Substitutions in a minibinder against an ASCH domain-containing protein

The binder covered a surface of loops, strands and short helical stretches on an ASCH domain-containing protein from Actinomycetes, where aromatic rings and prolines lay among many acidic side chains. All structures and binding outcomes here were predicted by computation, and none was measured.

Target sequence: MTQDALEPLSVLPRGEFAFPGPLRDALVTAILNGTKTTTTSLLAEYPHGYKPQEDVGNLEAVLDSHDNVVCVIRTTEVQVCRLADVNDEHALAEGEGYADASEWRAGHEQFWRSPEFVDYIGEIDINDDTQVVCQCFAVDGRYLVKGLEAWDAET

Starting binder, 68 residues in three helices: MSREEMEAYVRKRIEEARAYARSKGVELMTPEEEDAFVRFVMSLGGKMPPRILWPWLRGLVRQALERR

Predicted complex (target, then binder):
């Protein structure tokens, strides 16, 4: 193997955005067309002691709703910051159609306060100082994933 | 997703994490450890976002690498 040999697609960690279904389909489309380059989670969702910043450089094989790999993304930045510090640029790059950080935050707080999310993580305090993990990523062009669809504009 | 579908989903992701771990030279999880991890994930009401499942598995891979 050369020093720059790529890991095979079959062994890359899987990159999933939402559960399979219409939301995943929309997020994957946004990744493939370049409008989604960020994602955000609560730090509290991570394993205790996990250091999200160590994920910079990680490759993920992104899955569509049928468990097909549609692209590989590379994590380019990770920032753990206050919820209040999430800016418009990040919010727009989530690719979910938010107009600014204020709208993004309102949508995310509604999700994080939902009964389903509380069932998952428990009651947590969502406020200006809540720690969020802001990841930036880009499609890694060293992987040419054939098949669908967003890569082939003919459909 | 039904409970059975969610459990099968988690076990498929674990199988993929094993392939990743083997590519790094370590074995991930005994069958008993897999069962315990599945019970942990299922105890969260089946609501752990898929985006977060991999960090949990990656954390286990990192721990395995540190111990070899």
């Amino acid at each position: 193997m050369t020093q720059d040999a790529l890991e095979p697609l079959s062994v890359l960690p899987r990159g999933e955005f939402a559960f399979p279904g219409p939301l995943r389909d929309a997020l994957v489309t946004a990744i493939l067309n370049g409008t989604k380059t960020t994602t955000t989670s609560l730090l509290a969702e991570y394993p205790h002691g996990y250091k999200p910043q160590e994920d910079v450089g990680n490759l993920e094989a992104v899955l569509d709703s049928h468990d097909n790999v549609v692209c590989v993304i590379r994590t380019t930045e990770v920032q753990v910051c206050r919820l209040a510090d999430v800016n418009d640029e990040h919010a727009l790059a989530e690719g979910e159609g938010y107009a600014d950080a204020s709208e993004w935050r309102a949508g995310h707080e509604q999700f994080w306060r939902s009964p389903e999310f509380v069932d998952y993580i428990g009651e947590i305090d969502i406020n200006d100082d809540t720690q969020v993990v802001c990841q930036c990523f880009a499609v890694d062009g060293r992987y040419l994933v054939k098949g669908l669809e967003a890569w082939d504009a003919e459909t | 997703m039904s409970r059975e579908e969610m459990e099968a989903y988690v076990r498929k992701r674990i199988e993929e994490a094993r392939a990743y771990a083997r590519s790094k030279g370590v074995e991930l999880m005994t069958p008993e450890e897999e069962d315990a991890f599945v019970r942990f994930v299922m105890s969260l009401g089946g609501k752990m976002p898929p985006r977060i499942l991999w960090p949990w598995l990656r954390g286990l891979v990192r721990q395995a690498l540190e111990r070899r």

Step 1 was K47N, in the binder's loop between helices 2 and 3, where Lys47 rested against target Tyr120. The prediction was that, should this substitution be made, recognition of the target would improve. Asn47 kept that contact and also reached target Glu116, while binder Arg62 gained contacts with target Tyr50 and Glu54. The shorter amide may have fitted this spot more closely. The variant became the working design.

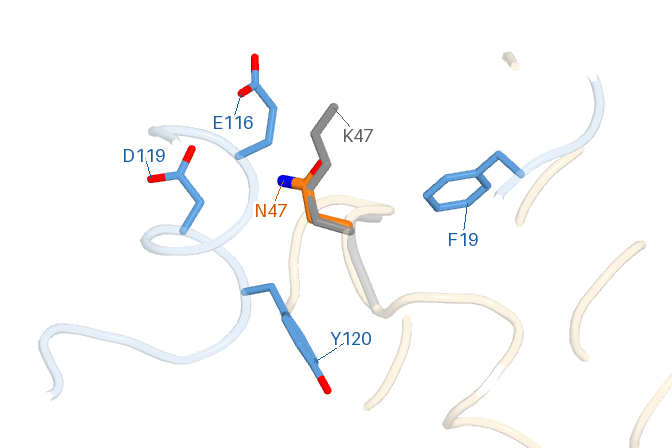
K47N, with the old side chain in gray, the new one in orange, and target Phe19, Glu116, Asp119 and Tyr120 in blue. These views use one predicted model apiece and draw its polar contacts as dashes; some don't hold up in repeat predictions, and the text doesn't count them.

Step 2, M48Y, changed the next loop residue, which also leaned on target Tyr120. In the model, the variant looked like a far worse binder than the working design. It could not be placed reliably on the target and was dropped. Perhaps a rigid ring could not fit where flexible methionine had.

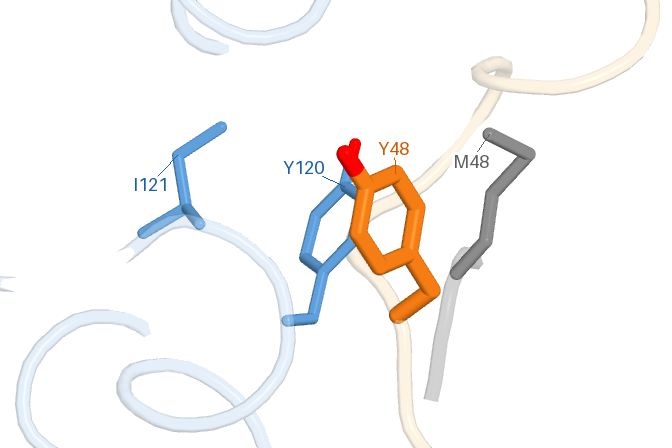
M48Y overlaid on the earlier design's pose, beside target Tyr120 and Ile121.

Step 3 combined E16D and Y20F in helix 1 with W56Y in helix 3. Binder Glu16 had formed a salt bridge with target Arg14, and Tyr20 had touched target Pro13. Trp56 had lain against target Tyr46 and Pro47 and hydrogen-bonded to the backbone of target Glu45. In the presence of all three, predicted binding appeared enhanced. Asp16 kept the salt bridge, Phe20 covered target Val11 as well as Pro13, and Tyr56 retained only target Pro47. Binder Tyr9 shifted toward target Pro20 and Arg24, and binder Trp54 gained a hydrogen bond to target Glu16. Better nonpolar coverage may have helped, but no single substitution could be credited. All three were carried forward.

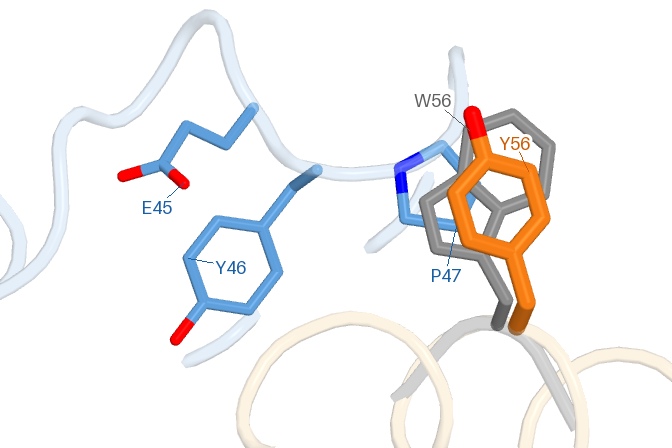
W56Y beside target Glu45, Tyr46 and Pro47.

Step 4, P49E, replaced the loop proline just before helix 3, another neighbor of target Tyr120. What it produced was far weaker predicted binding. No dependable bound arrangement emerged, and proline stayed. Glutamate probably loosened the turn while bringing negative charge toward an acidic surface.

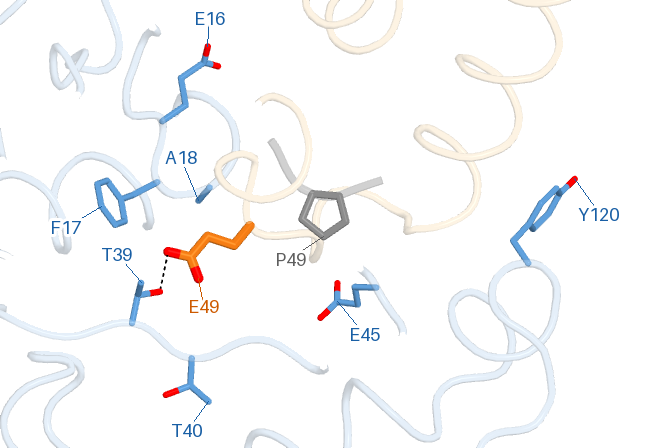
P49E among target residues including Phe17, Ala18, Glu45 and Tyr120.

Step 5 joined F20I, N47W and I52F. Phe20 had touched target Val11 and Pro13, Asn47 had met target Tyr120 and hydrogen-bonded to the Glu116 backbone, and Ile52 in helix 3 had sat against target Glu45 and Tyr46. Carrying these substitutions, the binder was expected to attach far less firmly. Its placement was too uncertain to assign contacts, and the set was discarded. Added bulk at 47 or 52 was a plausible cause, though the effects were not separated.

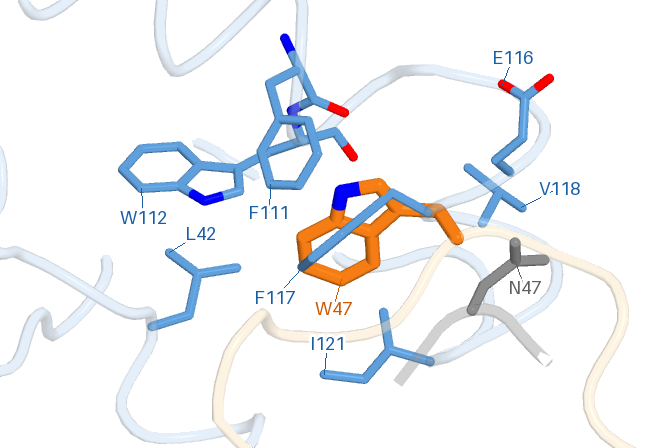
N47W overlaid on the earlier design's pose, near target Phe111, Trp112, Glu116 and Phe117.

Step 6 was P55A, within helix 3, where proline faced target Tyr46 and Tyr50. With this substitution made, recognition was predicted to improve. Ala55 touched the same tyrosines, and binder Arg51 gained contact with target Thr39. Proline lacks the backbone hydrogen that helices use for bonding, so removing it may have let the helix settle better. Ala55 entered the working design.

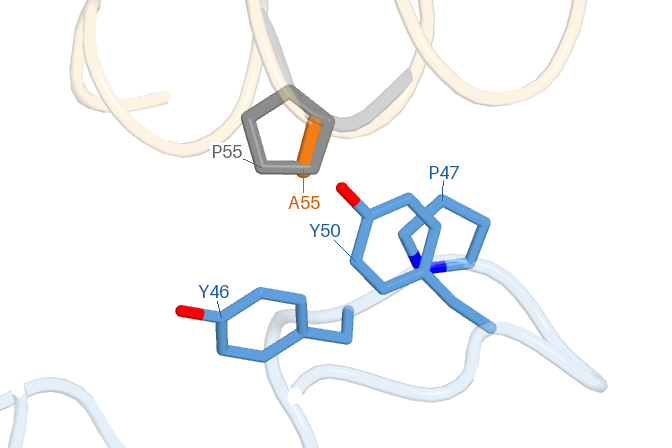
P55A beside target Tyr46, Pro47 and Tyr50.

Step 7, A55Y, replaced that alanine against target Tyr46 and Tyr50. The modelled variant looked like neither a better nor a worse binder than the working design. Tyr55 kept both contacts and hydrogen-bonded to target Tyr46 and Gln135, but binder Ile52 lost touch with target Tyr46. Gain and loss may have cancelled, and alanine stayed.

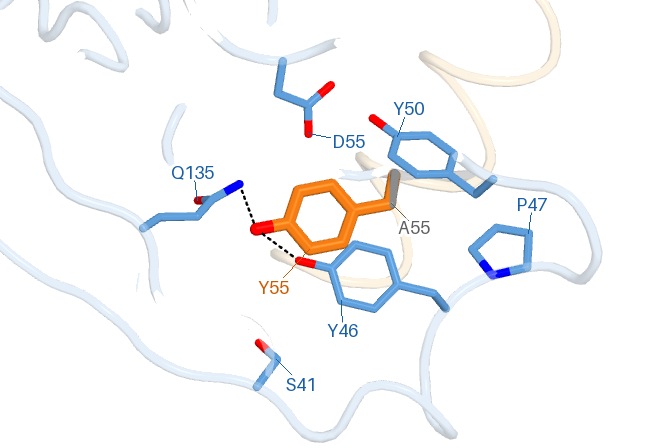
A55Y among target residues including Tyr46, Tyr50 and Gln135.

Step 8, D16A, removed the helix 1 carboxylate paired with target Arg14. In its presence, computed binding appeared essentially unaffected. Ala16 only grazed that arginine, and binder Arg13 came near the like-charged target Arg24. The salt bridge probably added little, as is common when water competes for the charges. Asp16 was retained.

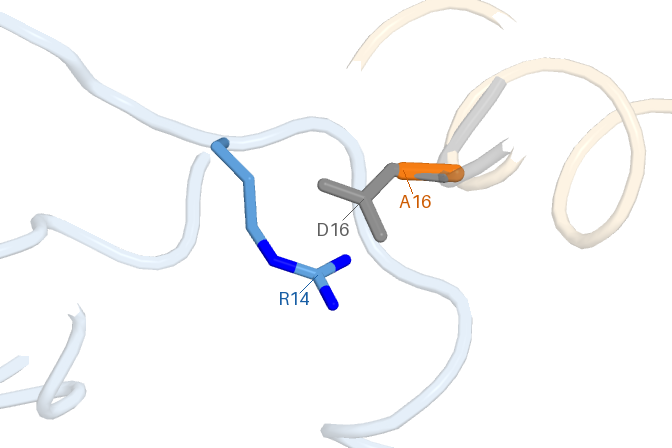
D16A beside target Arg14.

Step 9, Y56W, restored the original helix 3 residue where tyrosine touched target Pro47. What this produced was practically unaltered predicted binding. Trp56 likewise met only Pro47, without recovering its earlier hydrogen bond. Either ring seemed adequate, which suggested that the gain in step 3 owed more to the helix 1 substitutions. Tyr56 stayed.

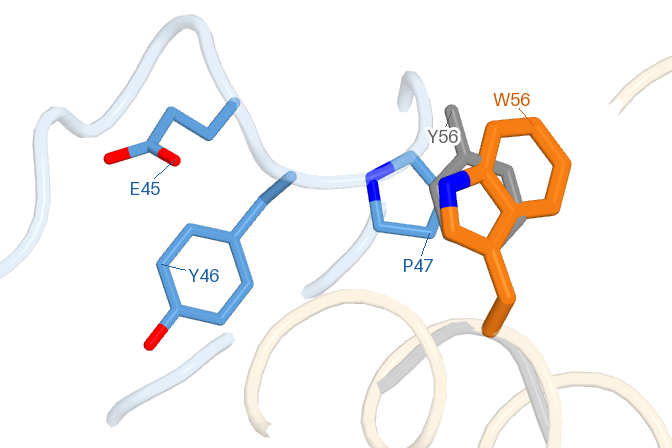
Y56W beside target Glu45, Tyr46 and Pro47.

Step 10, L44V, shortened a helix 2 side chain lying against target Tyr120. Carrying it, the binder was predicted to attach with about equal firmness. Val44 merely brushed target Asp119 and Tyr120, and binder Asn47 no longer nestled against target Glu116. These contacts were probably peripheral. The working design kept leucine.

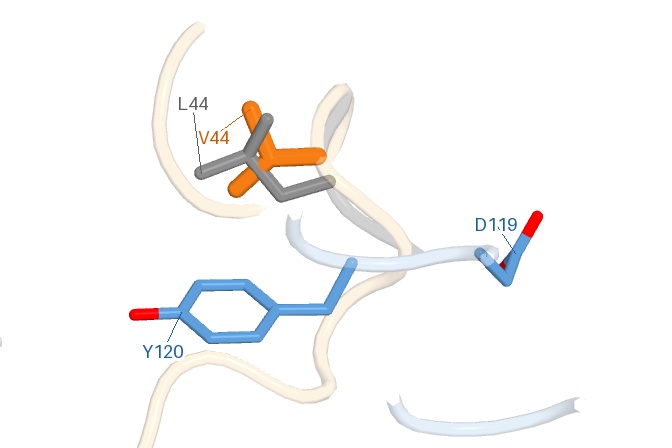
L44V beside target Asp119 and Tyr120.

Step 11, D16N, put a neutral amide in place of the aspartate paired with target Arg14. Should it be made, the model indicated, recognition would continue much as before. Asn16 still touched Arg14 without a salt bridge, again suggesting that the charge was dispensable. It was not adopted.

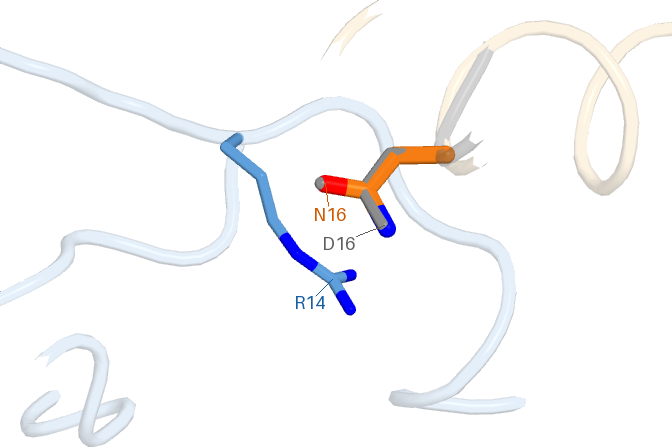
D16N beside target Arg14.

Step 12 was K12Q in helix 1, where lysine formed a salt bridge with target Asp67. The variant looked, by prediction, about as good a binder as the working design. Gln12 made no lasting target contact. Binder Arg13 also paired with Asp67 and may have made the lysine redundant. Lys12 remained.

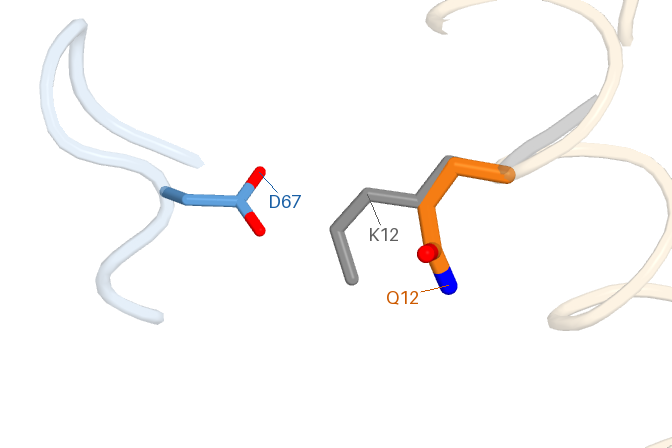
K12Q beside target Asp67.

Step 13 combined M48R in the loop with R51E and R62F in helix 3. Met48 had touched target Tyr120. Arg51 had lain against target Phe17 and Thr39, paired with Glu60 and hydrogen-bonded to Gln135. Arg62 had met target Tyr50 and formed salt bridges with Glu54 and Asp55. In the presence of these substitutions, predicted binding appeared greatly diminished. No trustworthy complex emerged, and the set was dropped. Reversing the charge facing target Glu60 was a likely contributor, but so was replacing Met48, given step 2.

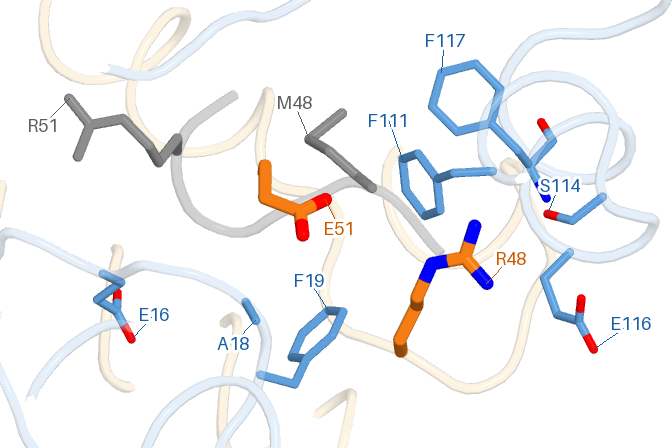
R51E and M48R overlaid on the earlier design's pose, near target Glu16, Phe19, Phe111 and Glu116.

Step 14, R62I, changed only the arginine that reached target Tyr50, Glu54 and Asp55. What it produced in the model was roughly unchanged binding. Ile62 had no persistent partner, so these salt bridges seemed expendable too, pointing toward positions 48 and 51 for the loss in step 13. Arg62 was kept.

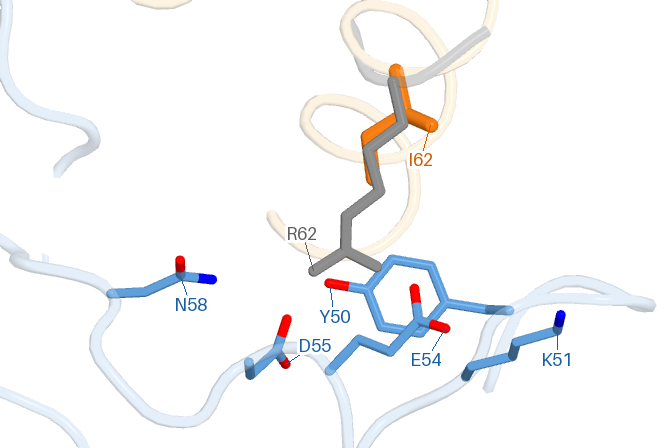
R62I near target Tyr50, Glu54 and Asp55.

Step 15, I52D, replaced the helix 3 isoleucine against target Glu45 and Tyr46. Carrying it, the binder was expected to attach much less firmly. The model found no convincing placement, and isoleucine stayed. Aspartate likely sacrificed nonpolar contact while setting a negative charge beside target Glu45.

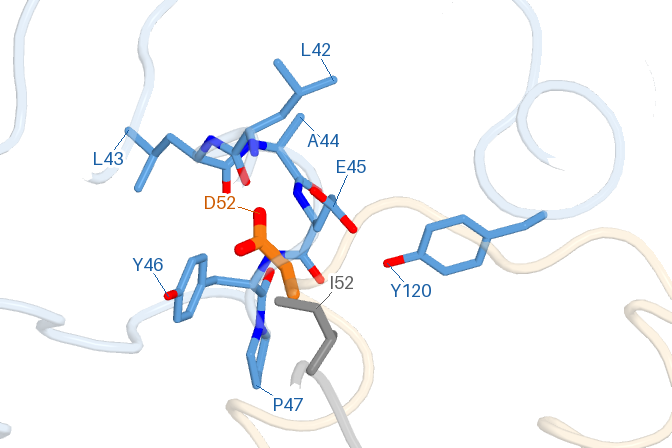
I52D overlaid on the earlier design's pose, near target Glu45, Tyr46 and Tyr120.

Step 16 made M6Y, M42L and A55I, one in each helix. Met6 had touched target Phe19, Met42 had no regular target partner, and Ala55 had faced target Tyr46 and Tyr50. The computed variant looked neither better nor worse than the working design. Tyr6 kept its partner, Leu42 still had none, and Ile55 added target Pro47. Binder Gly45 and Gly46 gained backbone hydrogen bonds with target Asp119, while Asn47 lost its bond to target Glu116 and Tyr9 left target Phe19. These shifts may have balanced out, and the set was not adopted.

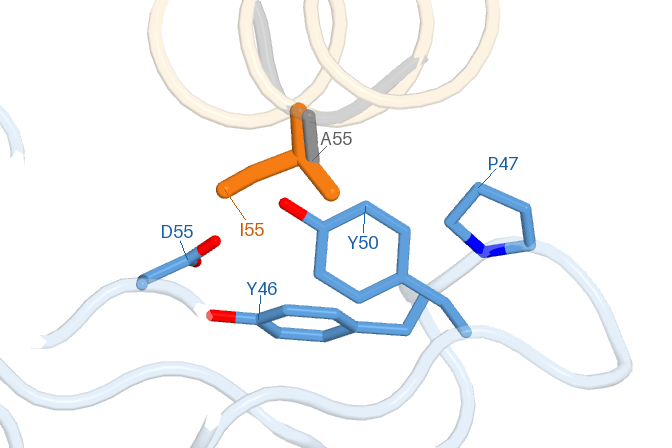
A55I beside target Tyr46, Pro47, Tyr50 and Asp55.

The best design overall came from step 6 and carried E16D, Y20F, K47N, P55A and W56Y. It was predicted to bind far better than the start, with a confidently modelled interface.

Final sequence: MSREEMEAYVRKRIEDARAFARSKGVELMTPEEEDAFVRFVMSLGGNMPPRILWAYLRGLVRQALERR

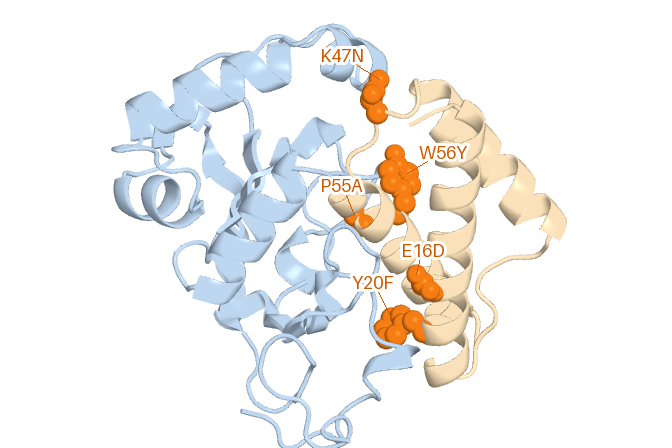
The final complex, with the target in pale blue, the binder in pale orange and side chains that differ from the start as orange spheres.

The predictions favored an interface centered on the binder's loop and the start of helix 3. They preferred a small amide at 47, flexible methionine at 48 and proline at 49 around target Tyr120, and nonpolar isoleucine at 52 against target Glu45 and Tyr46. Arginine at 51, facing target Glu60, probably mattered too, although it was never changed alone. Position 55 did better without proline and accepted small or large side chains, while either tyrosine or tryptophan served at 56. Phenylalanine at 20, over target Val11 and Pro13, was favored only as part of a group.

The salt bridges from binder positions 12, 16 and 62 could each be given up at little predicted cost. The predictions argued against tyrosine at 48 and acidic residues at 49 or 52 and, less certainly because other substitutions came with them, against large rings at 47 or 52, arginine at 48 and a reversed charge at 51.